# Designing a nanobody against S100-B

Target, protein S100-B from birds (Neognathae): MSELEKAMIAVIDAFHQYSGKEGDKHKLKKSELKELINNELPHFLGEIKDQETVDKVMEALDSNGDAECDFQEFVAFIAMVTAACHEFFEHE

Starting nanobody (VHH): QVQLVESGGGSVQAGGSLRLSCVASGDFLFLLAMGWFRQAPGKEREGVAALRAGSGVTYYADSVKGRFTVSLDNAKNTVYLQMNSLKPEDTALYYCAALVILAGGSGPDRVDTYWGQGTQVTVSA

Computed backbone of the complex, before any changes:
Amino acid sequence: MSELEKAMIAVIDAFHQYSGKEGDKHKLKKSELKELINNELPHFLGEIKDQETVDKVMEALDSNGDAECDFQEFVAFIAMVTAACHEFFEHE
Amino acid sequence: QVQLVESGGGSVQAGGSLRLSCVASGDFLFLLAMGWFRQAPGKEREGVAALRAGSGVTYYADSVKGRFTVSLDNAKNTVYLQMNSLKPEDTALYYCAALVILAGGSGPDRVDTYWGQGTQVTVSA
């Protein structure tokens, strides 16, 4: 399995590891999203420490307005952050 | 919404030192990275040094490795560039840049890079 295939599977697994903890296993609630970011993305995003920040992050990702983050919204966010970081560090 | 203010530029003799600083302020959710870029007259802007805010991993252009040090005070959203052993070739307008996730609105354009107005560094032979 290639490193790229491993990375794609890791994204899928991370989402389901946290979305599967309560309620609807196909979506991330605010508490699950906070936990995912703090455990899996602390070096990209930093830690979320307060409820206001959690609310704002969910609002940013929740494109369909249901106050939860589905897999498609999560992947779009990951892609957006990855692309922005890539562009930022490519300047010469 | 997001503002970057550089300071610390000036004129020095070759071999001298300067320390640049840049404060990021405004309505953003996360600071992802900060860095320094430079542009000499008639040349394209080039990256000098940068770091990721969360991890502290740094990147340096080969031309400044060993001479320049980038650091970040996350509490103050302030990036610094310590420039030692300066050469005339380092003469340029130095820009601060910050990659942020914005606090307001919705949609895919919430990640963006903001730039300062620049601070001049002049190194005499």
């Amino acid at each position: 399995m290639s490193e790229l295939e491993k990375a794609m599977i890791a994204v899928i697994d991370a989402f389901h590891q946290y979305s599967g903890k309560e309620g609807d296993k196909h979506k991330l609630k605010k508490s699950e999203l906070k936990e995912l970011i703090n455990n899996e993305l602390p070096h990209f995003l930093g830690e979320i420490k307060d409820q206001e920040t959690v609310d704002k992050v969910m609002e940013a990702l929740d494109s369909n307005g249901d106050a939860e983050c589905d897999f498609q919204e999560f992947v779009a966010f990951i892609a957006m952050v990855t692309a922005a970081c890539h562009e930022f560090f490519e300047h010469e | 919404q997001v503002q970057l203010v550089e300071s610390g530029g000036g004129s020095v003799q070759a071999g001298g030192s300067l320390r640049l600083s840049c404060v990021a302020s405004g309505d953003f959710l996360f600071l992802l990275a900060m860095g320094w870029f430079r542009q000499a007259p008639g040349k394209e802007r080039e990256g000098v040094a940068a770091l990721r805010a969360g991890s502290g991993v740094t990147y340096y252009a080969d031309s400044v490795k060993g001479r320049f040090t980038v650091s970040l005070d996350n509490a103050k959203n302030t990036v610094y560039l310590q420039m030692n052993s300066l050469k005339p070739e380092d003469t340029a307008l130095y820009y601060c840049a910050a990659l942020v996730i914005l606090a307001g609105g919705s949609g895919p354009d919430r990640v963006d890079t903001y730039w300062g107005q620049g601070t001049q560094v002049t190194v005499s032979a």

The site on the target is mostly helical. It takes in the stretch from Pro42 to Ile48, a patch of Lys56, Val57 and Ala60, and residues from Phe77 to the terminal Glu92. Both chains are numbered sequentially, so the binder's framework and its three binding loops, CDR1 to CDR3, do not follow an antibody numbering scheme.

All structures and outcomes here are computed predictions, plausible but untested by experiment. The starting nanobody has no reliably modelled position on the target. Each round mutates the best design so far and is compared with it.

## CDR3 and CDR1

Problem 1. What does D112P, in CDR3, do to the starting design?

Solution. The mutation is computed to be favorable and is carried forward. The binder now takes up a defined position, although its Pro112 makes no lasting contact with the target. The benefit is presumably indirect: proline may restrict the loop's shape, or removing the aspartate's charge may help.

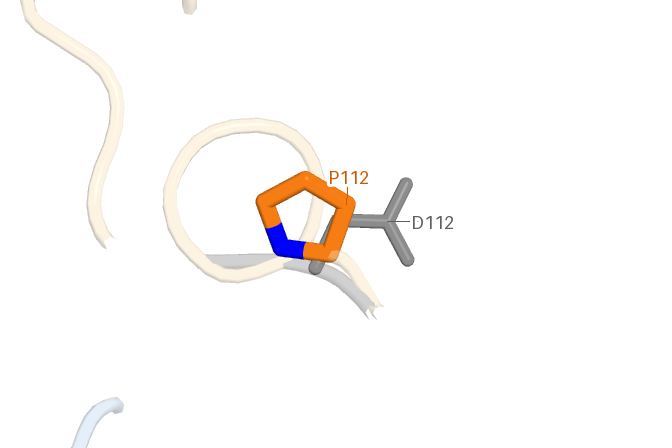
D112P is shown with the old side chain gray and the new one orange; target residues, blue in close-ups, are too distant to appear here. Only one of the repeated predictions is pictured each time, with dashes for its possible hydrogen bonds; the discussion ignores those that don't recur across predictions.

Problem 2. How does the design fare with L32Y in CDR1 and V111M in CDR3?

Solution. It is predicted to bind far more weakly, and both mutations are dropped. Binder Leu32 grazes target Phe44, Leu45, Val81 and Cys85, while binder Val111 rests on target Met80 and Ala84. The mutant cannot be placed reliably. Either larger side chain could crowd this nonpolar surface, and the round does not separate them.

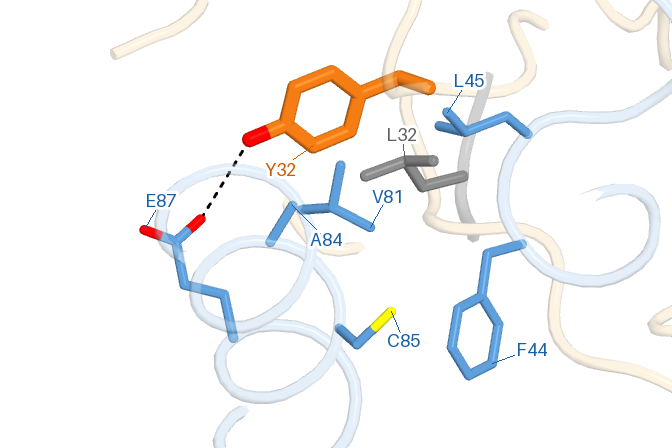
L32Y is shown with target Phe44, Leu45, Val81, Ala84, Cys85 and Glu87.

Problem 3. What follows from G35Y, at the end of CDR1?

Solution. The change is predicted to be severely damaging, so glycine stays. Binder Gly35 only just reaches target Phe88, and with tyrosine there the complex has no clear arrangement. A light contact need not mean spare room, and an aromatic ring probably does not fit.

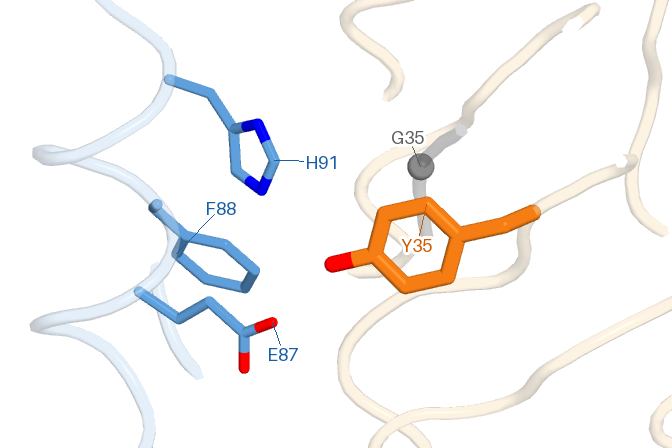
G35Y is shown with target Glu87, Phe88 and His91.

Problem 4. What is the effect of M34Y, one position earlier?

Solution. It is computed to be unfavorable and is not kept. Binder Met34 brushes target Phe88, whereas the tyrosine variant has no dependable placement. This position usually points into a nanobody's core, so a rigid ring may disturb the support under CDR1.

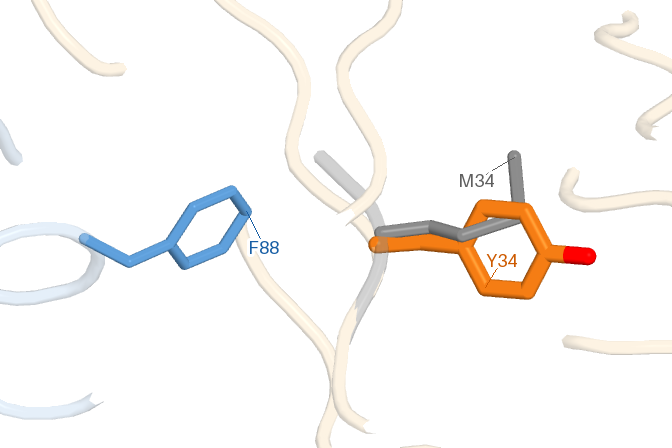
M34Y is shown with target Phe88.

Problem 5. How does L29R, also in CDR1, compare?

Solution. Much weaker binding is predicted, and leucine is retained. Binder Leu29 lies against target Lys56 and Val57, but with arginine the binding geometry becomes uncertain. Leucine suits valine and the hydrocarbon stem of lysine, while arginine probably brings like charges together.

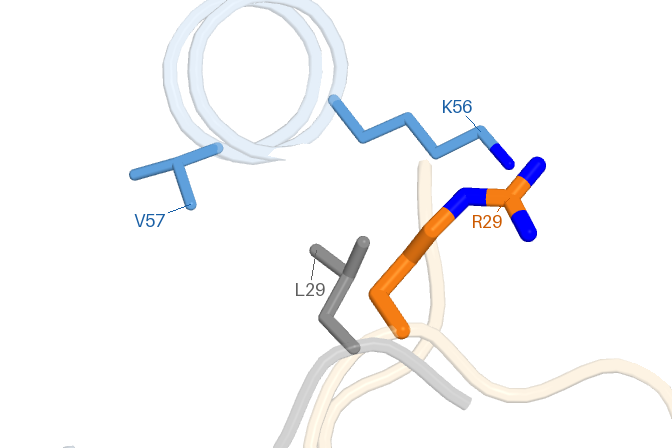
L29R is shown with target Lys56 and Val57.

## CDR3 and the target's C-terminal helix

Problem 6. What happens with V111P in CDR3?

Solution. The mutation is predicted to be damaging and is discarded. The packing of binder Val111 on target Met80 and Ala84 gives way to a poorly defined complex. Proline is also nonpolar, but it constrains the backbone and removes an amide hydrogen, which may suit position 112 and not its neighbor.

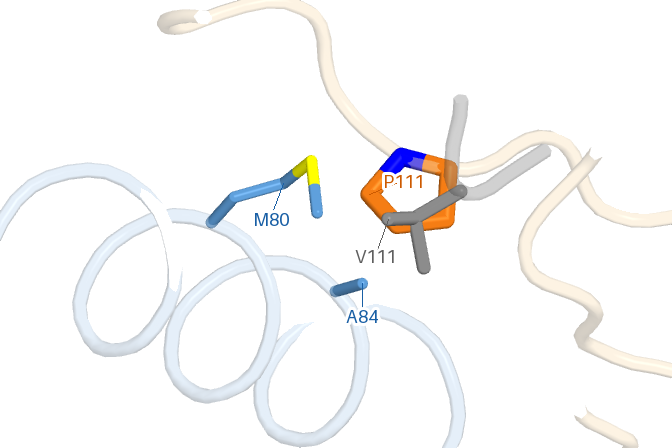
V111P is shown with target Met80 and Ala84.

Problem 7. What does R110L do in the same loop?

Solution. The mutant is predicted to bind more tightly and becomes the best design so far. Binder Arg110 leans on target Ala60 and Met80, whereas Leu110 meets target Phe77. A likely explanation is that leucine covers the aromatic ring without the cost of holding a charge against a nonpolar patch.

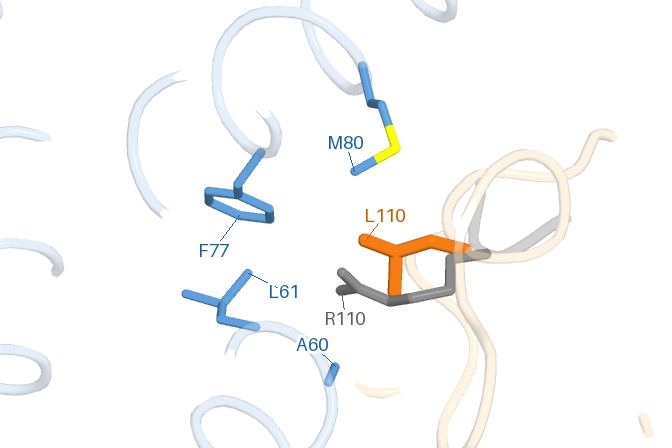
R110L is shown with target Ala60, Leu61, Phe77 and Met80.

Problem 8. How does the design respond to A97Y, at the base of CDR3?

Solution. The change is computed to be highly unfavorable, and alanine remains. The methyl group of binder Ala97 sits against target Phe88, and the tyrosine variant finds no convincing fit. As in round 3, the added ring probably takes up space that the target's ring needs.

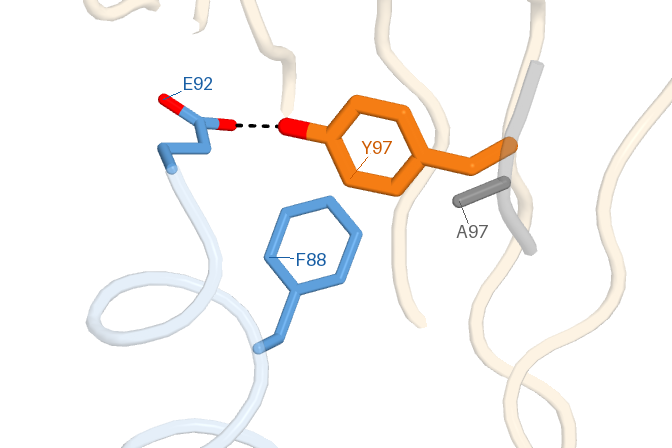
A97Y is shown with target Phe88 and Glu92.

## CDR2 and its neighboring loops

Problem 9. What results from R52M in CDR2 together with the reversion P112D in CDR3?

Solution. The pair is predicted to be tolerated, with about the same binding, and is not adopted. Binder Arg52 contacts target Phe89; Met52 keeps that contact and adds target Phe44. Neither residue at binder position 112 touches the target consistently. The mutations may both be neutral or may cancel, but in this setting a defined complex does not require Pro112.

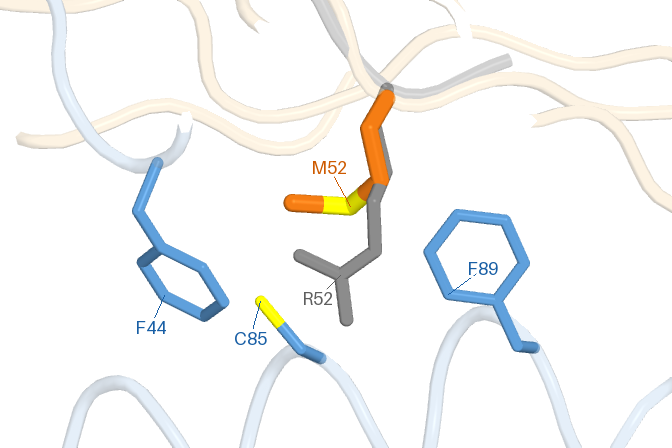
R52M is shown with target Phe44, Cys85 and Phe89.

Problem 10. What do F30Y in CDR1 and A50Y in CDR2 do together?

Solution. They are predicted to be very damaging, and neither is kept. Binder Phe30 nestles among target Leu45, Ile48 and Val57, and binder Ala50 touches target Phe89. After the changes, the binder's position is unresolved. A hydroxyl buried in a greasy pocket, a ring in a methyl-sized space, or both could be responsible.

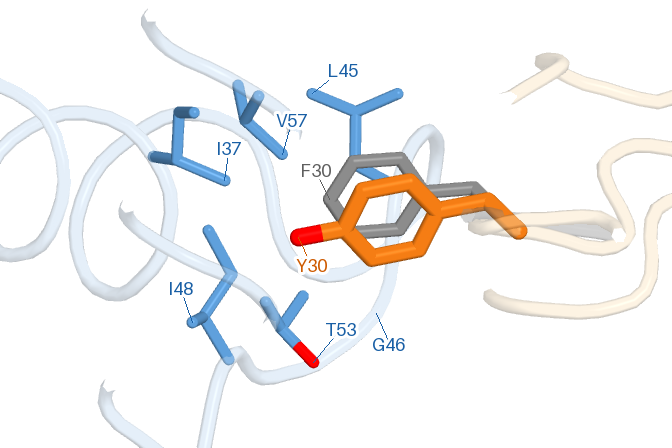
F30Y is shown with target Ile37, Leu45, Gly46, Ile48, Thr53 and Val57.

Problem 11. How does Y59L in CDR2 fare?

Solution. This variant is predicted to bind more weakly, so tyrosine stays. Binder Tyr59 and Leu59 both lie against target Phe89, so the contacts alone do not explain the loss. An aromatic ring may simply pair better with phenylalanine.

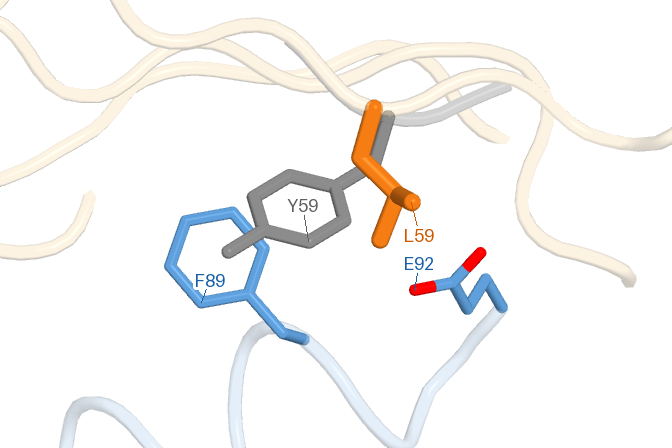
Y59L is shown with target Phe89 and Glu92.

## Along CDR3

Problem 12. What is the effect of G105M, midway through CDR3?

Solution. It is computed to be roughly neutral and is not carried forward. Binder Gly105 skims target Ala60, and Met105 does no more. Extra hydrophobic bulk seems to offer little where it finds nothing to pack against.

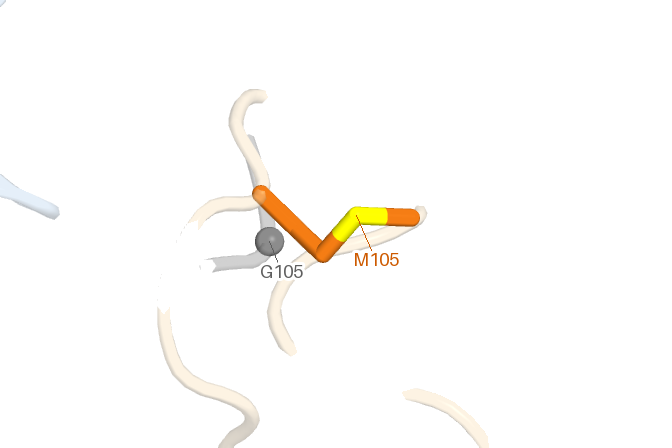
G105M is shown with no target residue near enough to be drawn.

Problem 13. What follows from V111Q, further along the loop?

Solution. Binding is predicted to be far weaker, and valine is retained. Binder Val111 now fits against target Met80, Val81 and Ala84, while the glutamine variant lacks a trustworthy placement. A polar amide probably finds no partner among these side chains. With rounds 2 and 6, this suggests a preference for valine's compact, nonpolar shape.

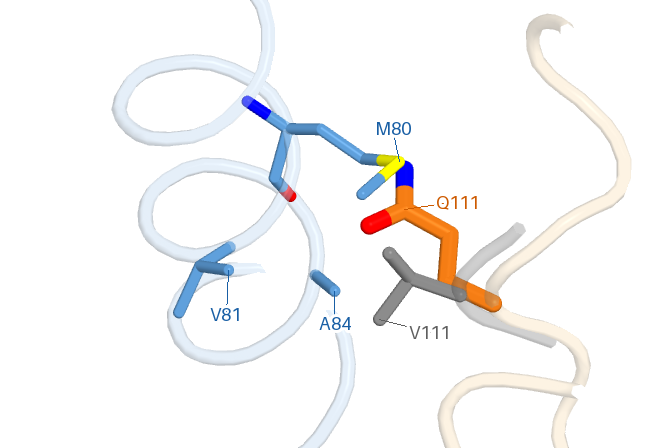
V111Q is shown with target Met80, Val81 and Ala84.

Problem 14. What happens with the adjacent mutation L110P?

Solution. It is computed to be strongly unfavorable and is dropped. Binder Leu110 reaches target Phe77, but Pro110 settles on target Met80 instead. Arginine also missed that ring, which suggests that reaching it matters, although proline may distort the loop as well.

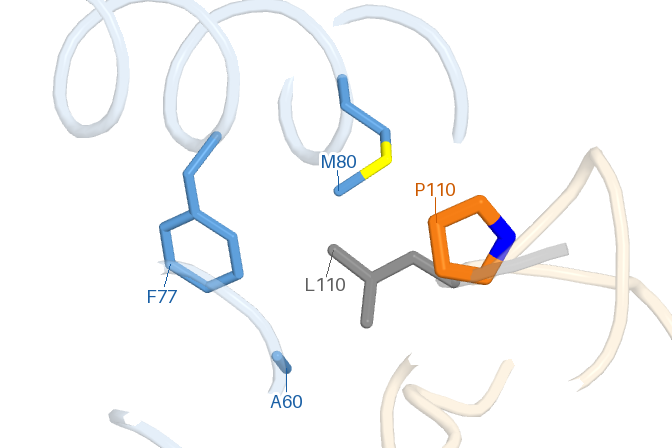
L110P is shown with target Ala60, Phe77 and Met80.

## The CDR2 and CDR3 sides of the interface

Problem 15. How does the design fare with G54A and V57E, both in CDR2?

Solution. It is predicted to bind much more tightly and becomes the best design so far. Binder Gly54 makes only glancing contact with target His43, whereas Ala54 presses against target His43 and Phe44. Binder position 57 has no persistent target contact as either valine or glutamate. The new methyl group offers the more visible explanation, but neither mutation is tested alone, so the credit belongs to the pair.

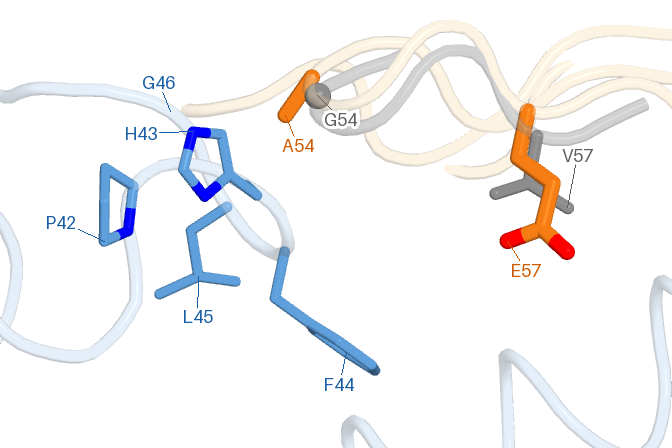
G54A and V57E are shown with target Pro42, His43, Phe44, Leu45 and Gly46.

Problem 16. What do A97T and T113R, at opposite ends of CDR3, do together?

Solution. The combination is predicted to be highly damaging and is set aside. Both positions contact target Phe88 before and after, and binder Arg113 adds a hydrogen bond to the backbone of target Glu87. Elsewhere, binder Ala50 gains target Phe88 and binder Ala54 gains target Leu45. However, binder Leu32, Leu99 and Leu110 lose their packing on target Leu45, Cys85 and Phe77, respectively. One or both larger side chains may shift the binder, costing more in leucine packing than the new contacts repay.

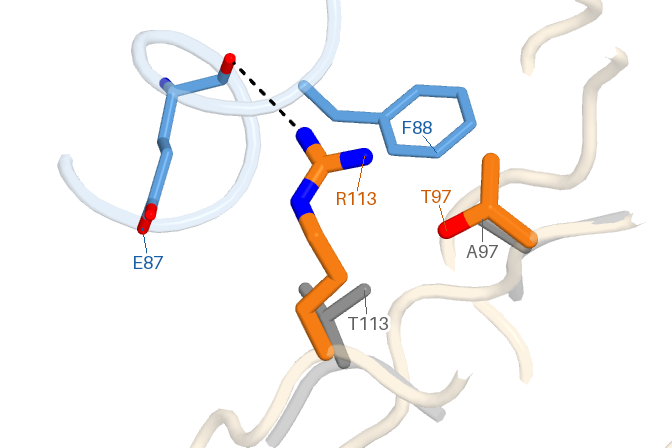
T113R and A97T are shown with target Glu87 and Phe88.

Problem 17. What results from pairing R52M in CDR2 with L110P in CDR3?

Solution. The pair is computed to be very unfavorable and is not kept. Binder Met52 again adds target Phe44 to the contact with target Phe89. Binder Pro110 again trades target Phe77 for Met80, and binder Leu32 comes away from target Leu45. L110P is the likelier cause, since it produces a large predicted loss by itself in round 14.

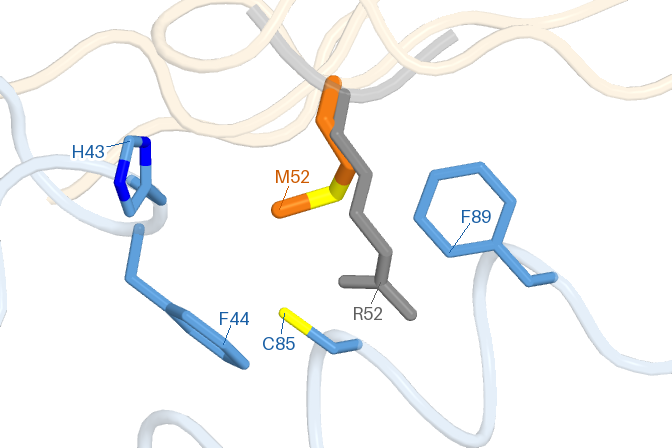
R52M is shown with target His43, Phe44, Cys85 and Phe89.

## The whole interface

The best design overall comes from round 15 and carries G54A, V57E, R110L and D112P. It has a confidently modelled interface and is predicted to bind far more tightly than the starting nanobody.

Final nanobody: QVQLVESGGGSVQAGGSLRLSCVASGDFLFLLAMGWFRQAPGKEREGVAALRAASGETYYADSVKGRFTVSLDNAKNTVYLQMNSLKPEDTALYYCAALVILAGGSGPDLVPTYWGQGTQVTVSA

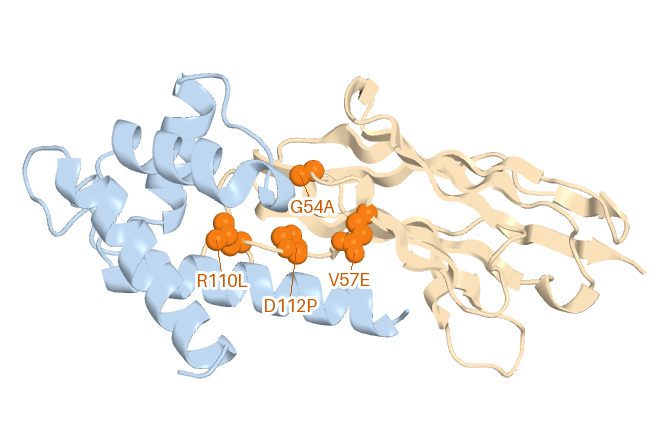
The final complex is shown with the target pale blue, the binder pale orange, and the side chains changed by G54A, V57E, R110L and D112P as orange spheres.

The predictions favor a binder that covers this largely hydrophobic site with side chains of closely matched size. Target Phe88 is surrounded by binder Ala33, Ala97, Leu99, Thr113 and framework Phe37. Target Phe89 meets binder Ala33, Ala50, Arg52 and Tyr59. Near these rings, small residues are preferred at binder positions 35 and 97, and tyrosine is preferred over leucine at 59.

Along the same helix, the modelled interface relies on aliphatic side chains in CDR3. Binder Ile101 and Leu110 cover target Phe77, and binder Val111 fits target Met80, Val81 and Ala84. In CDR1, hydrophobic Leu29, Phe30 and Leu32 together cover target Leu45, Ile48 and Val57, while binder Asp27 forms a salt bridge with target Lys56. In CDR2, Ala54, favored in combination with Glu57, packs on target His43 and Phe44, and binder Ser55 makes a backbone hydrogen bond with target His43.

The predictions argue against tyrosine at binder positions 34, 35 and 97, arginine at 29 or 110, glutamine at 111, and proline at 110 or 111. They also favor preserving the existing hydrophobic packing over gaining a hydrogen bond at its expense.